Researcher: One arginine seems to anchor this site. It sits in a loop of the target, with an aspartate two positions before it and a glutamate two positions after, and both antibody chains reach it. The target is a UPF0033 domain-containing protein from Mesotoga, and the binder is an antibody Fv. These are the starting sequences.
Target: MKPDQLLDMRGESCPIPDIQARKTLENISPGEVLLVIVDYPLSGERIPVSIHKEGHEIIKKIADKYGDIKIYIRRRQNA
Starting binder, heavy then light chain: VH: DVKLVESGGGLVKLGGSLKLSCAASGFTVSTYNMSWVRQTPEKRLELVAVIIGTVGNTYYPDTVKGRFTISRDNAQNTLYLQMSSLKSEDTALYYCARQGLDTGTALAYWGQGTTLTVSS VL: DVVMTQTPLSLPVSLGDQASISCRSSQSLVHSNGYSHLHWYLQKPGQSPKLLIYKVSYRASGVPDRFSGSGSGTDFTLKISRVEAEDLGVYFCSQGSSTSYTFGGGTKLEIK

Backbone model:
Amino acid sequence: MKPDQLLDMRGESCPIPDIQARKTLENISPGEVLLVIVDYPLSGERIPVSIHKEGHEIIKKIADKYGDIKIYIRRRQNA
Amino acid sequence: DVKLVESGGGLVKLGGSLKLSCAASGFTVSTYNMSWVRQTPEKRLELVAVIIGTVGNTYYPDTVKGRFTISRDNAQNTLYLQMSSLKSEDTALYYCARQGLDTGTALAYWGQGTTLTVSS
Amino acid sequence: DVVMTQTPLSLPVSLGDQASISCRSSQSLVHSNGYSHLHWYLQKPGQSPKLLIYKVSYRASGVPDRFSGSGSGTDFTLKISRVEAEDLGVYFCSQGSSTSYTFGGGTKLEIK
């Protein structure tokens, strides 16, 4: 799946990647797909929860053998 | 092919200003984390600025904070470093670099550099 | 800031020798996922730095298997099993997140 936008926050700890993911989603177009890359396990667990609470769709989360976690998110439509 | 080409270096007096450019090809400059890294006359490497991909947040070490600004022009696919209040310790070879996608936080791509000389 | 210290500053070798370069950090680089953001670059004479090794031990694309990286915590090593002329230059270690990087002072690998 090819994302429309990328947020690469590897090496950063909570809550910075979560804050930046939520900010990025508010600044991209409804329906766009954002790929978030993190490598802090807690970020990988927290970001899907907070994004879902804001109404965005978690398309998938993939963890690779190098410890990177890729989270594909569809920006919600506006109300 | 990813390619980064820096330009705009030169000789500037103490307290002066200069803007460096980095023309990017093979990728969209606003997608990836981009950095300026300088190499001093003593050959030490120092980060001077980072801009985070889509979100555009910027980060600077204390040595240049308030004097240097990283920015980009997405239409021209170009990264910039605006430098002001230049000091003798800012004399260096300035590289544009990009974080790799598959290489962790490593800077996988570097340009050839452009030289800034600050004179009294 | 995390200070990176490399030893030796200069490493004279004969072609075919094994070479070993040390990099030490002022703080542990252990990430919660078990990986460290410790990287090695080679700057050949007249060239820009080029990524050699990322995340301690992974070779970048096109890097020969005579290069190997190891270490953990604060102590890291780059080894070259048989030095070739193309390996000469200055080696830098680095550590960093996506927002901040620091580099070692460099180790010059040169012919004695």

Modeller: That arginine is R10, between D8 and E12. Binder residues carry the prefix H: or L:, residues without a prefix belong to the target, and numbering runs sequentially along each chain. Both the structures and the verdicts on binding are computed: the verdicts come from scoring interfaces in predicted models, not from measurements.

Researcher: Start in CDR-L3, with S to N at position L:98. What does this mutation do?

Modeller: It is predicted to diminish binding strongly, so the working design stays as it is. L:S98 packs against M9 and hydrogen-bonds to the backbone of R10 through both its side chain and its own backbone. With asparagine, the model no longer settles on a reliable pose, so no new contacts can be read. Asparagine is also polar but larger, and perhaps the extra bulk is poorly tolerated here.

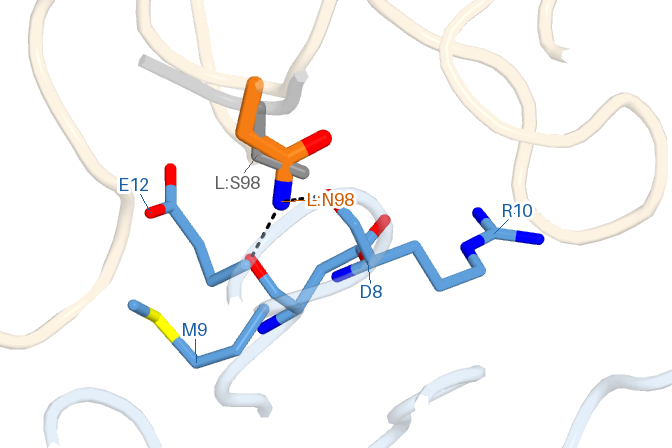
S to N at position L:98, near target residues D8, M9, R10 and E12; the old side chain is gray, the new one orange and the target blue. In every panel, a dashed line is a polar contact in that particular model; the text goes by what most predictions agree on, which may be fewer bonds.

Researcher: And its neighbour, S to V at position L:97?

Modeller: Predicted affinity is much lower, and the mutation is not kept. L:S97 packs on G11 and hydrogen-bonds to E12. Valine has no polar group in its side chain to offer that glutamate, which may be the cost. The modelled pose is again too uncertain to show what replaces the contact.

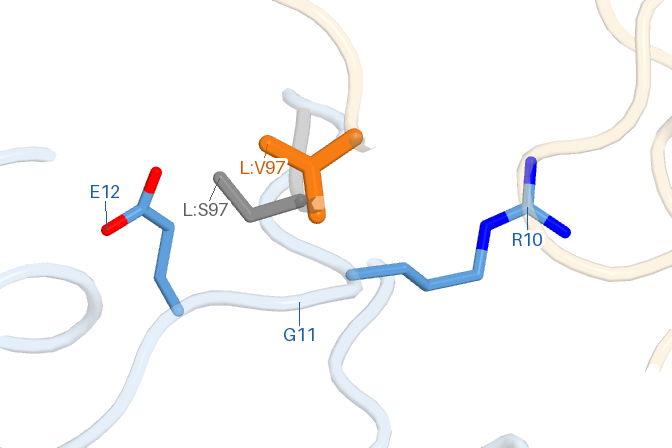
S to V at position L:97, near target residues R10, G11 and E12.

Researcher: On the heavy chain, consider T to S at position H:54, in CDR-H2.

Modeller: This one is predicted to be harmless, with no real change, and the working design keeps threonine. H:T54 hydrogen-bonds to Q5 and to the backbone of L6, and packs on Q5 and T24. Serine keeps the side-chain bond to the L6 backbone and adds a backbone one, but loses the Q5 and T24 contacts. The shared hydroxyl may explain the near tie.

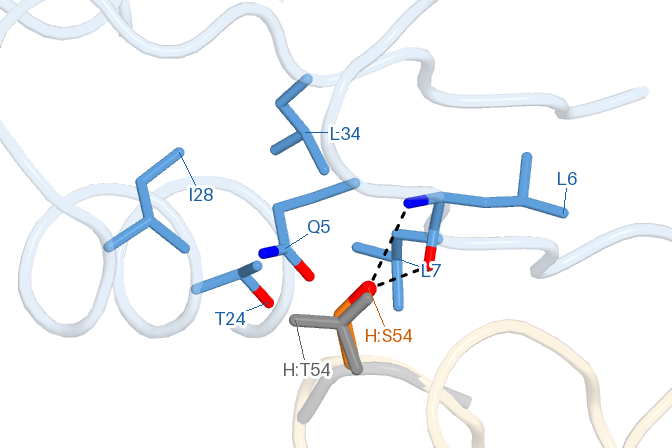
T to S at position H:54, near target residues Q5, L6, L7, T24, I28 and L34.

Researcher: Now a pair: G to R at position H:104 in CDR-H3, with Y to H at position L:35 in CDR-L1.

Modeller: The pair scores below the working design and is dropped. H:G104 bonds to R10 through its backbone; the new arginine gains a salt bridge with D68 but brings a second positive charge up to R10. L:Y35 packs on Y66 and G67 and bonds to the K65 backbone, while histidine keeps only the Y66 packing. Contacts from H:T31 and H:T54 also disappear. Like charges near R10 may contribute, but the two mutations can't be separated.

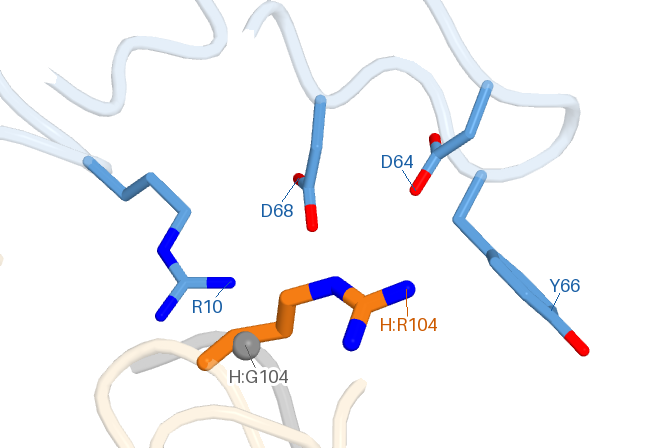
G to R at position H:104, near target residues R10, D64, Y66 and D68.

Researcher: What about N to R at position L:33, also in CDR-L1?

Modeller: It is expected to reduce affinity, so asparagine stays. L:N33 hydrogen-bonds to the backbones of D39 and G67 and packs on P41. Arginine makes only a weak contact with P41, although L:S32 now packs there too. The longer, charged side chain probably doesn't fit where the compact amide did.

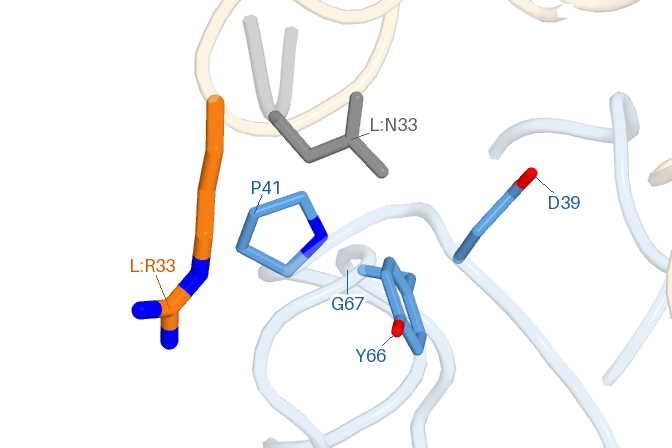
N to R at position L:33, near target residues D39, P41, Y66 and G67.

Researcher: Another pair: Y to R at position L:35, with S to T at position L:97.

Modeller: Together they are predicted to be harmful, and neither is carried forward. Threonine at L:97 retains both the G11 packing and the E12 hydrogen bond. Arginine at L:35, by contrast, only grazes Y66 and loses the bond to the K65 backbone, and L:N33 loses its bond to the G67 backbone. The contacts point towards the loss of the aromatic ring at L:35, though the pairing leaves that unproven.

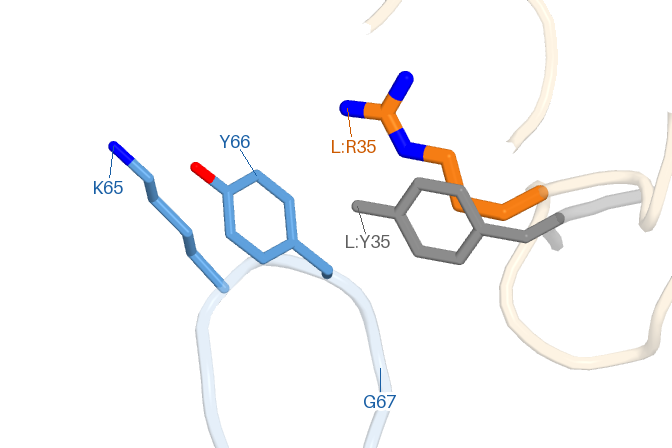
Y to R at position L:35, near target residues K65, Y66 and G67.

Researcher: Then T to Q at position H:105, in CDR-H3, with S to Y at position L:97.

Modeller: Predicted binding falls sharply, and the working design is unchanged. H:T105 packs on R10, and L:S97 serves G11 and E12. The model gives no dependable placement for either replacement. Both are larger than what they replace, so crowding is a plausible reason, but the blame can't be divided.

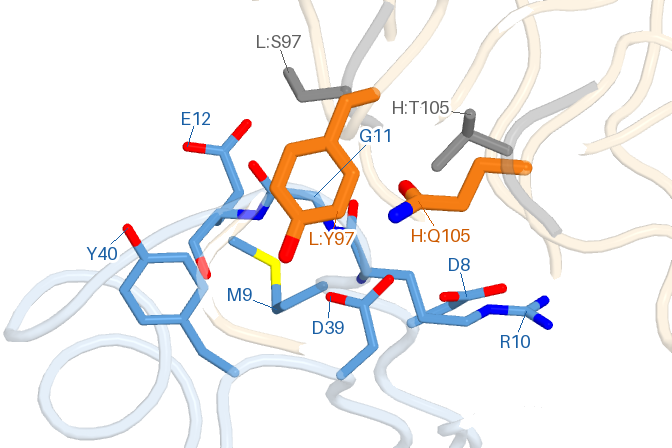
S to Y at position L:97 and T to Q at position H:105, laid onto the earlier design's pose, near target residues D8, M9, R10, G11, E12, D39 and Y40.

Researcher: Back in CDR-L1, take S to G at position L:32 together with H to N at position L:37.

Modeller: This design is predicted to boost binding, and it becomes the working design. L:S32 packs on Y40, whereas glycine only brushes Y40 and P41. L:N37 keeps the hydrogen bond to D39 that histidine makes, and L:H31 now also packs on G11. Perhaps the smaller residues let the loop settle better, but the contacts don't show which mutation helps.

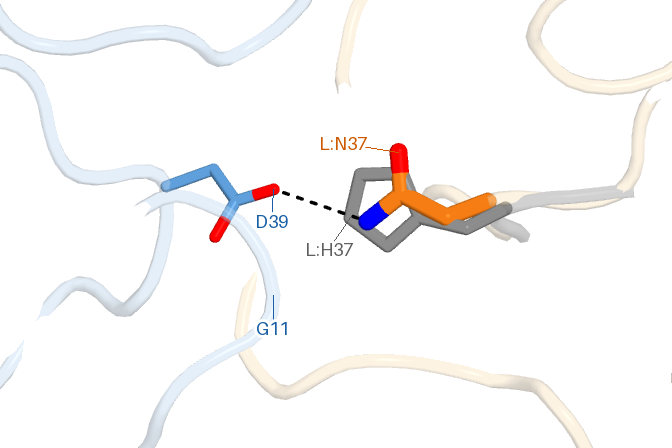
H to N at position L:37, near target residues G11 and D39.

Researcher: On that background, try Y to R at position H:32 in CDR-H1, with G to N at position H:104.

Modeller: The pair scores below the new working design and is rejected. H:R32 still packs on L6, as tyrosine does. H:N104 packs on R10 and hydrogen-bonds to D39 and D68, where glycine touches R10 only lightly. Yet H:T31 loses its packing on L6, and H:T54 its contacts with T24 and the L6 backbone. The added bonds may come at the expense of that heavy-chain edge.

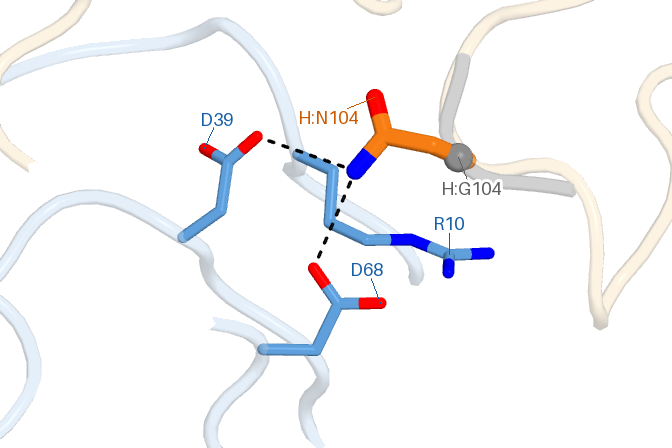
G to N at position H:104, near target residues R10, D39 and D68.

Researcher: Next, Y to D at position L:35, with Y to K at position L:54 in the framework.

Modeller: Predicted affinity is lower, so both tyrosines remain. L:Y35 packs on Y66 and G67 and bonds to the K65 backbone; aspartate holds no steady contact. L:Y54 touches Y66 only lightly, and lysine loses even that. Bonds from L:H31 and L:N33 to the D39 and G67 backbones go as well. A small acidic group can't replace an aromatic ring against Y66, which probably matters, though L:54 changes too.

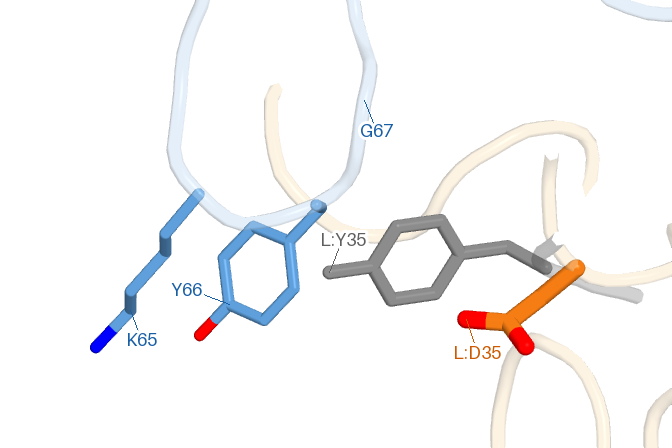
Y to D at position L:35, near target residues K65, Y66 and G67.

Researcher: How does Y to H at position L:54 fare alongside S to D at position L:97?

Modeller: Badly: the pair is predicted to be very harmful and goes no further. Histidine at L:54 actually packs on Y66 better than tyrosine does. At L:97, serine's hydrogen bond to E12 gives way to an aspartate facing that glutamate, and L:S98 loses contacts with D8 and M9. Repulsion between two acids is the likeliest reading, without being isolated.

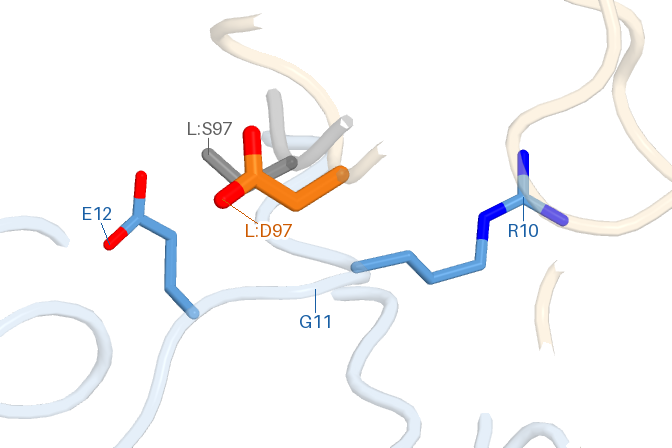
S to D at position L:97, near target residues R10, G11 and E12.

Researcher: A single mutation in CDR-H1, then: N to M at position H:33.

Modeller: It is expected to reduce affinity greatly, and asparagine stays. H:N33 hydrogen-bonds to the backbone of D8. Methionine only skims L6 and D8, and H:T54 loses its contacts with Q5, L6 and T24. A nonpolar side chain can't make the bond that asparagine makes, which fits the drop.

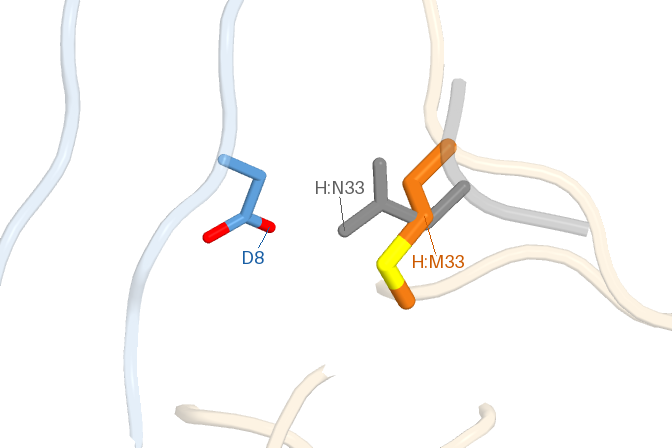
N to M at position H:33, near target residue D8.

Researcher: And Y to P at position L:58, in CDR-L2?

Modeller: Predicted affinity is higher, and proline joins the working design. Both the old tyrosine and the new proline pack on Y66, so the listed contacts don't explain the gain. Proline's rigidity might help, but that is only a guess.

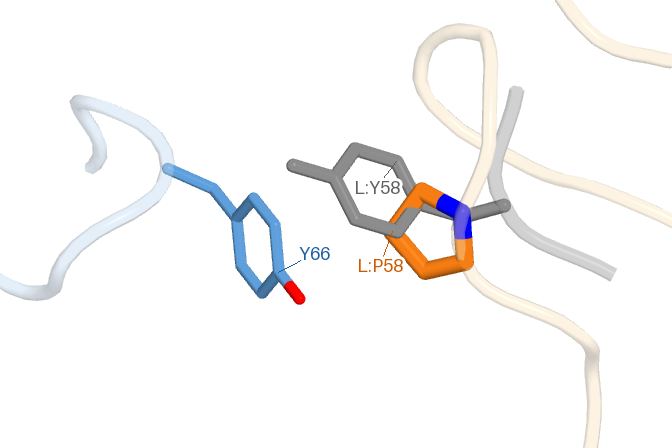
Y to P at position L:58, near target residue Y66.

Researcher: In CDR-H3, consider Q to R at position H:99 with D to N at position H:102.

Modeller: The pair is predicted to be helpful and enters the working design. H:Q99 hydrogen-bonds to D8; arginine forms a salt bridge there and bonds to the R10 backbone, despite sitting near R10's own charge. H:D102 has a salt bridge with K70, which asparagine replaces with a hydrogen bond. H:T31, H:N57 and L:S97 lose contacts, while L:S98 gains E12. The opposite charges at D8 offer a sensible reason, but the mutations arrive together.

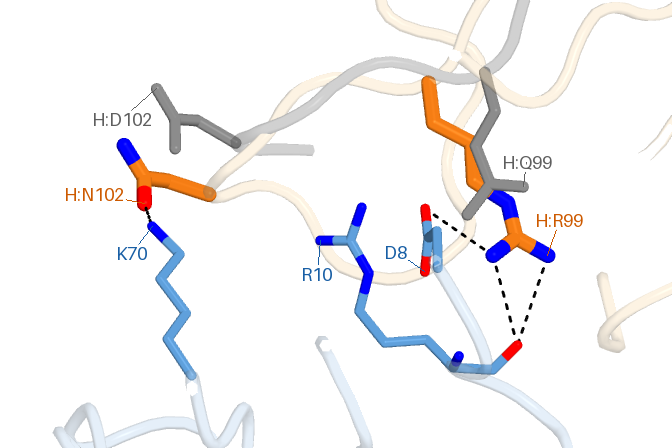
Q to R at position H:99 and D to N at position H:102, near target residues D8, R10 and K70.

Researcher: What of L to W at position H:101, with G back to S at position L:32?

Modeller: The two together leave the prediction about level, so the working design keeps leucine and glycine. H:L101 bonds to R10 through its backbone. Tryptophan keeps that, adds a backbone bond to K70 and packs on L35 and K70. L:S32 regains its packing on Y40, but L:H31 loses G11. The new contacts bring no clear predicted gain, and they don't say why.

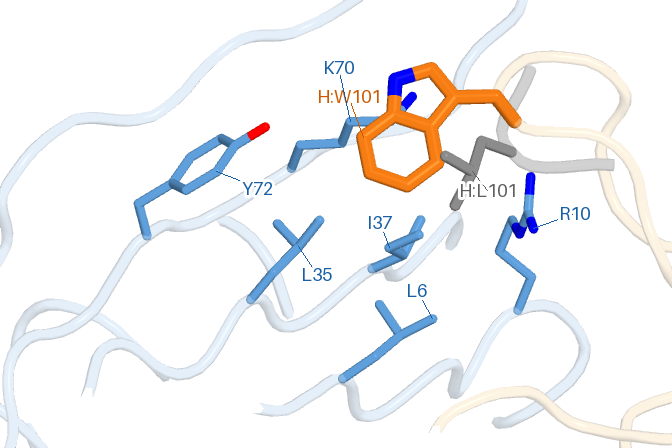
L to W at position H:101, near target residues L6, R10, L35, I37, K70 and Y72.

Researcher: Which design stands at the end?

Modeller: The one carrying L:G32, L:N37, L:P58, H:R99 and H:N102. It is predicted to bind far better than the start, though whether it really binds is unknown.
Final binder, heavy then light chain: VH: DVKLVESGGGLVKLGGSLKLSCAASGFTVSTYNMSWVRQTPEKRLELVAVIIGTVGNTYYPDTVKGRFTISRDNAQNTLYLQMSSLKSEDTALYYCARRGLNTGTALAYWGQGTTLTVSS VL: DVVMTQTPLSLPVSLGDQASISCRSSQSLVHGNGYSNLHWYLQKPGQSPKLLIYKVSPRASGVPDRFSGSGSGTDFTLKISRVEAEDLGVYFCSQGSSTSYTFGGGTKLEIK

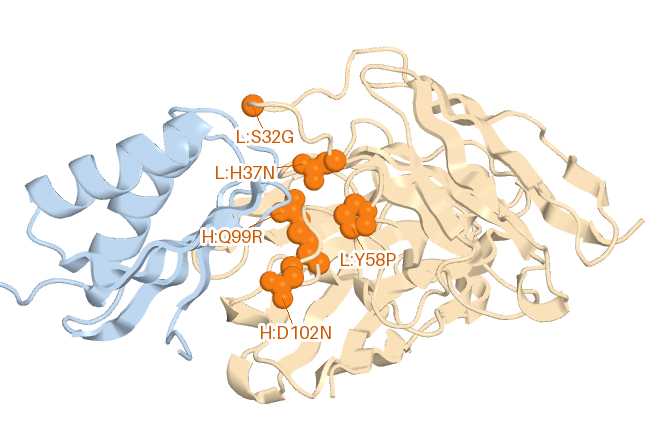
The whole final complex, with the target pale blue, the binder pale orange and the side chains that differ from the start as orange spheres.

Researcher: So what does this target want from a binder?

Modeller: The predictions favor a CDR-H3 that meets R10 largely through its backbone, at H:100, H:101 and H:104. Both larger residues tried at H:104 score lower, though always in pairs. Beside it, D8 suits a polar side chain at H:33 and, probably, a positive one at H:99.

On the light chain, keep an aromatic residue at L:35 against Y66 and G67: histidine, arginine and aspartate all come with losses, each beside another mutation. A compact amide suits L:33, and proline at L:58 is favored over tyrosine. Near G11 and E12, small hydroxyl side chains look best at L:97 and L:98. Avoid valine at L:97 and asparagine at L:98, and be wary of acid or bulk at L:97, where the evidence comes from pairs. H:54 is more forgiving, since serine does about as well as threonine.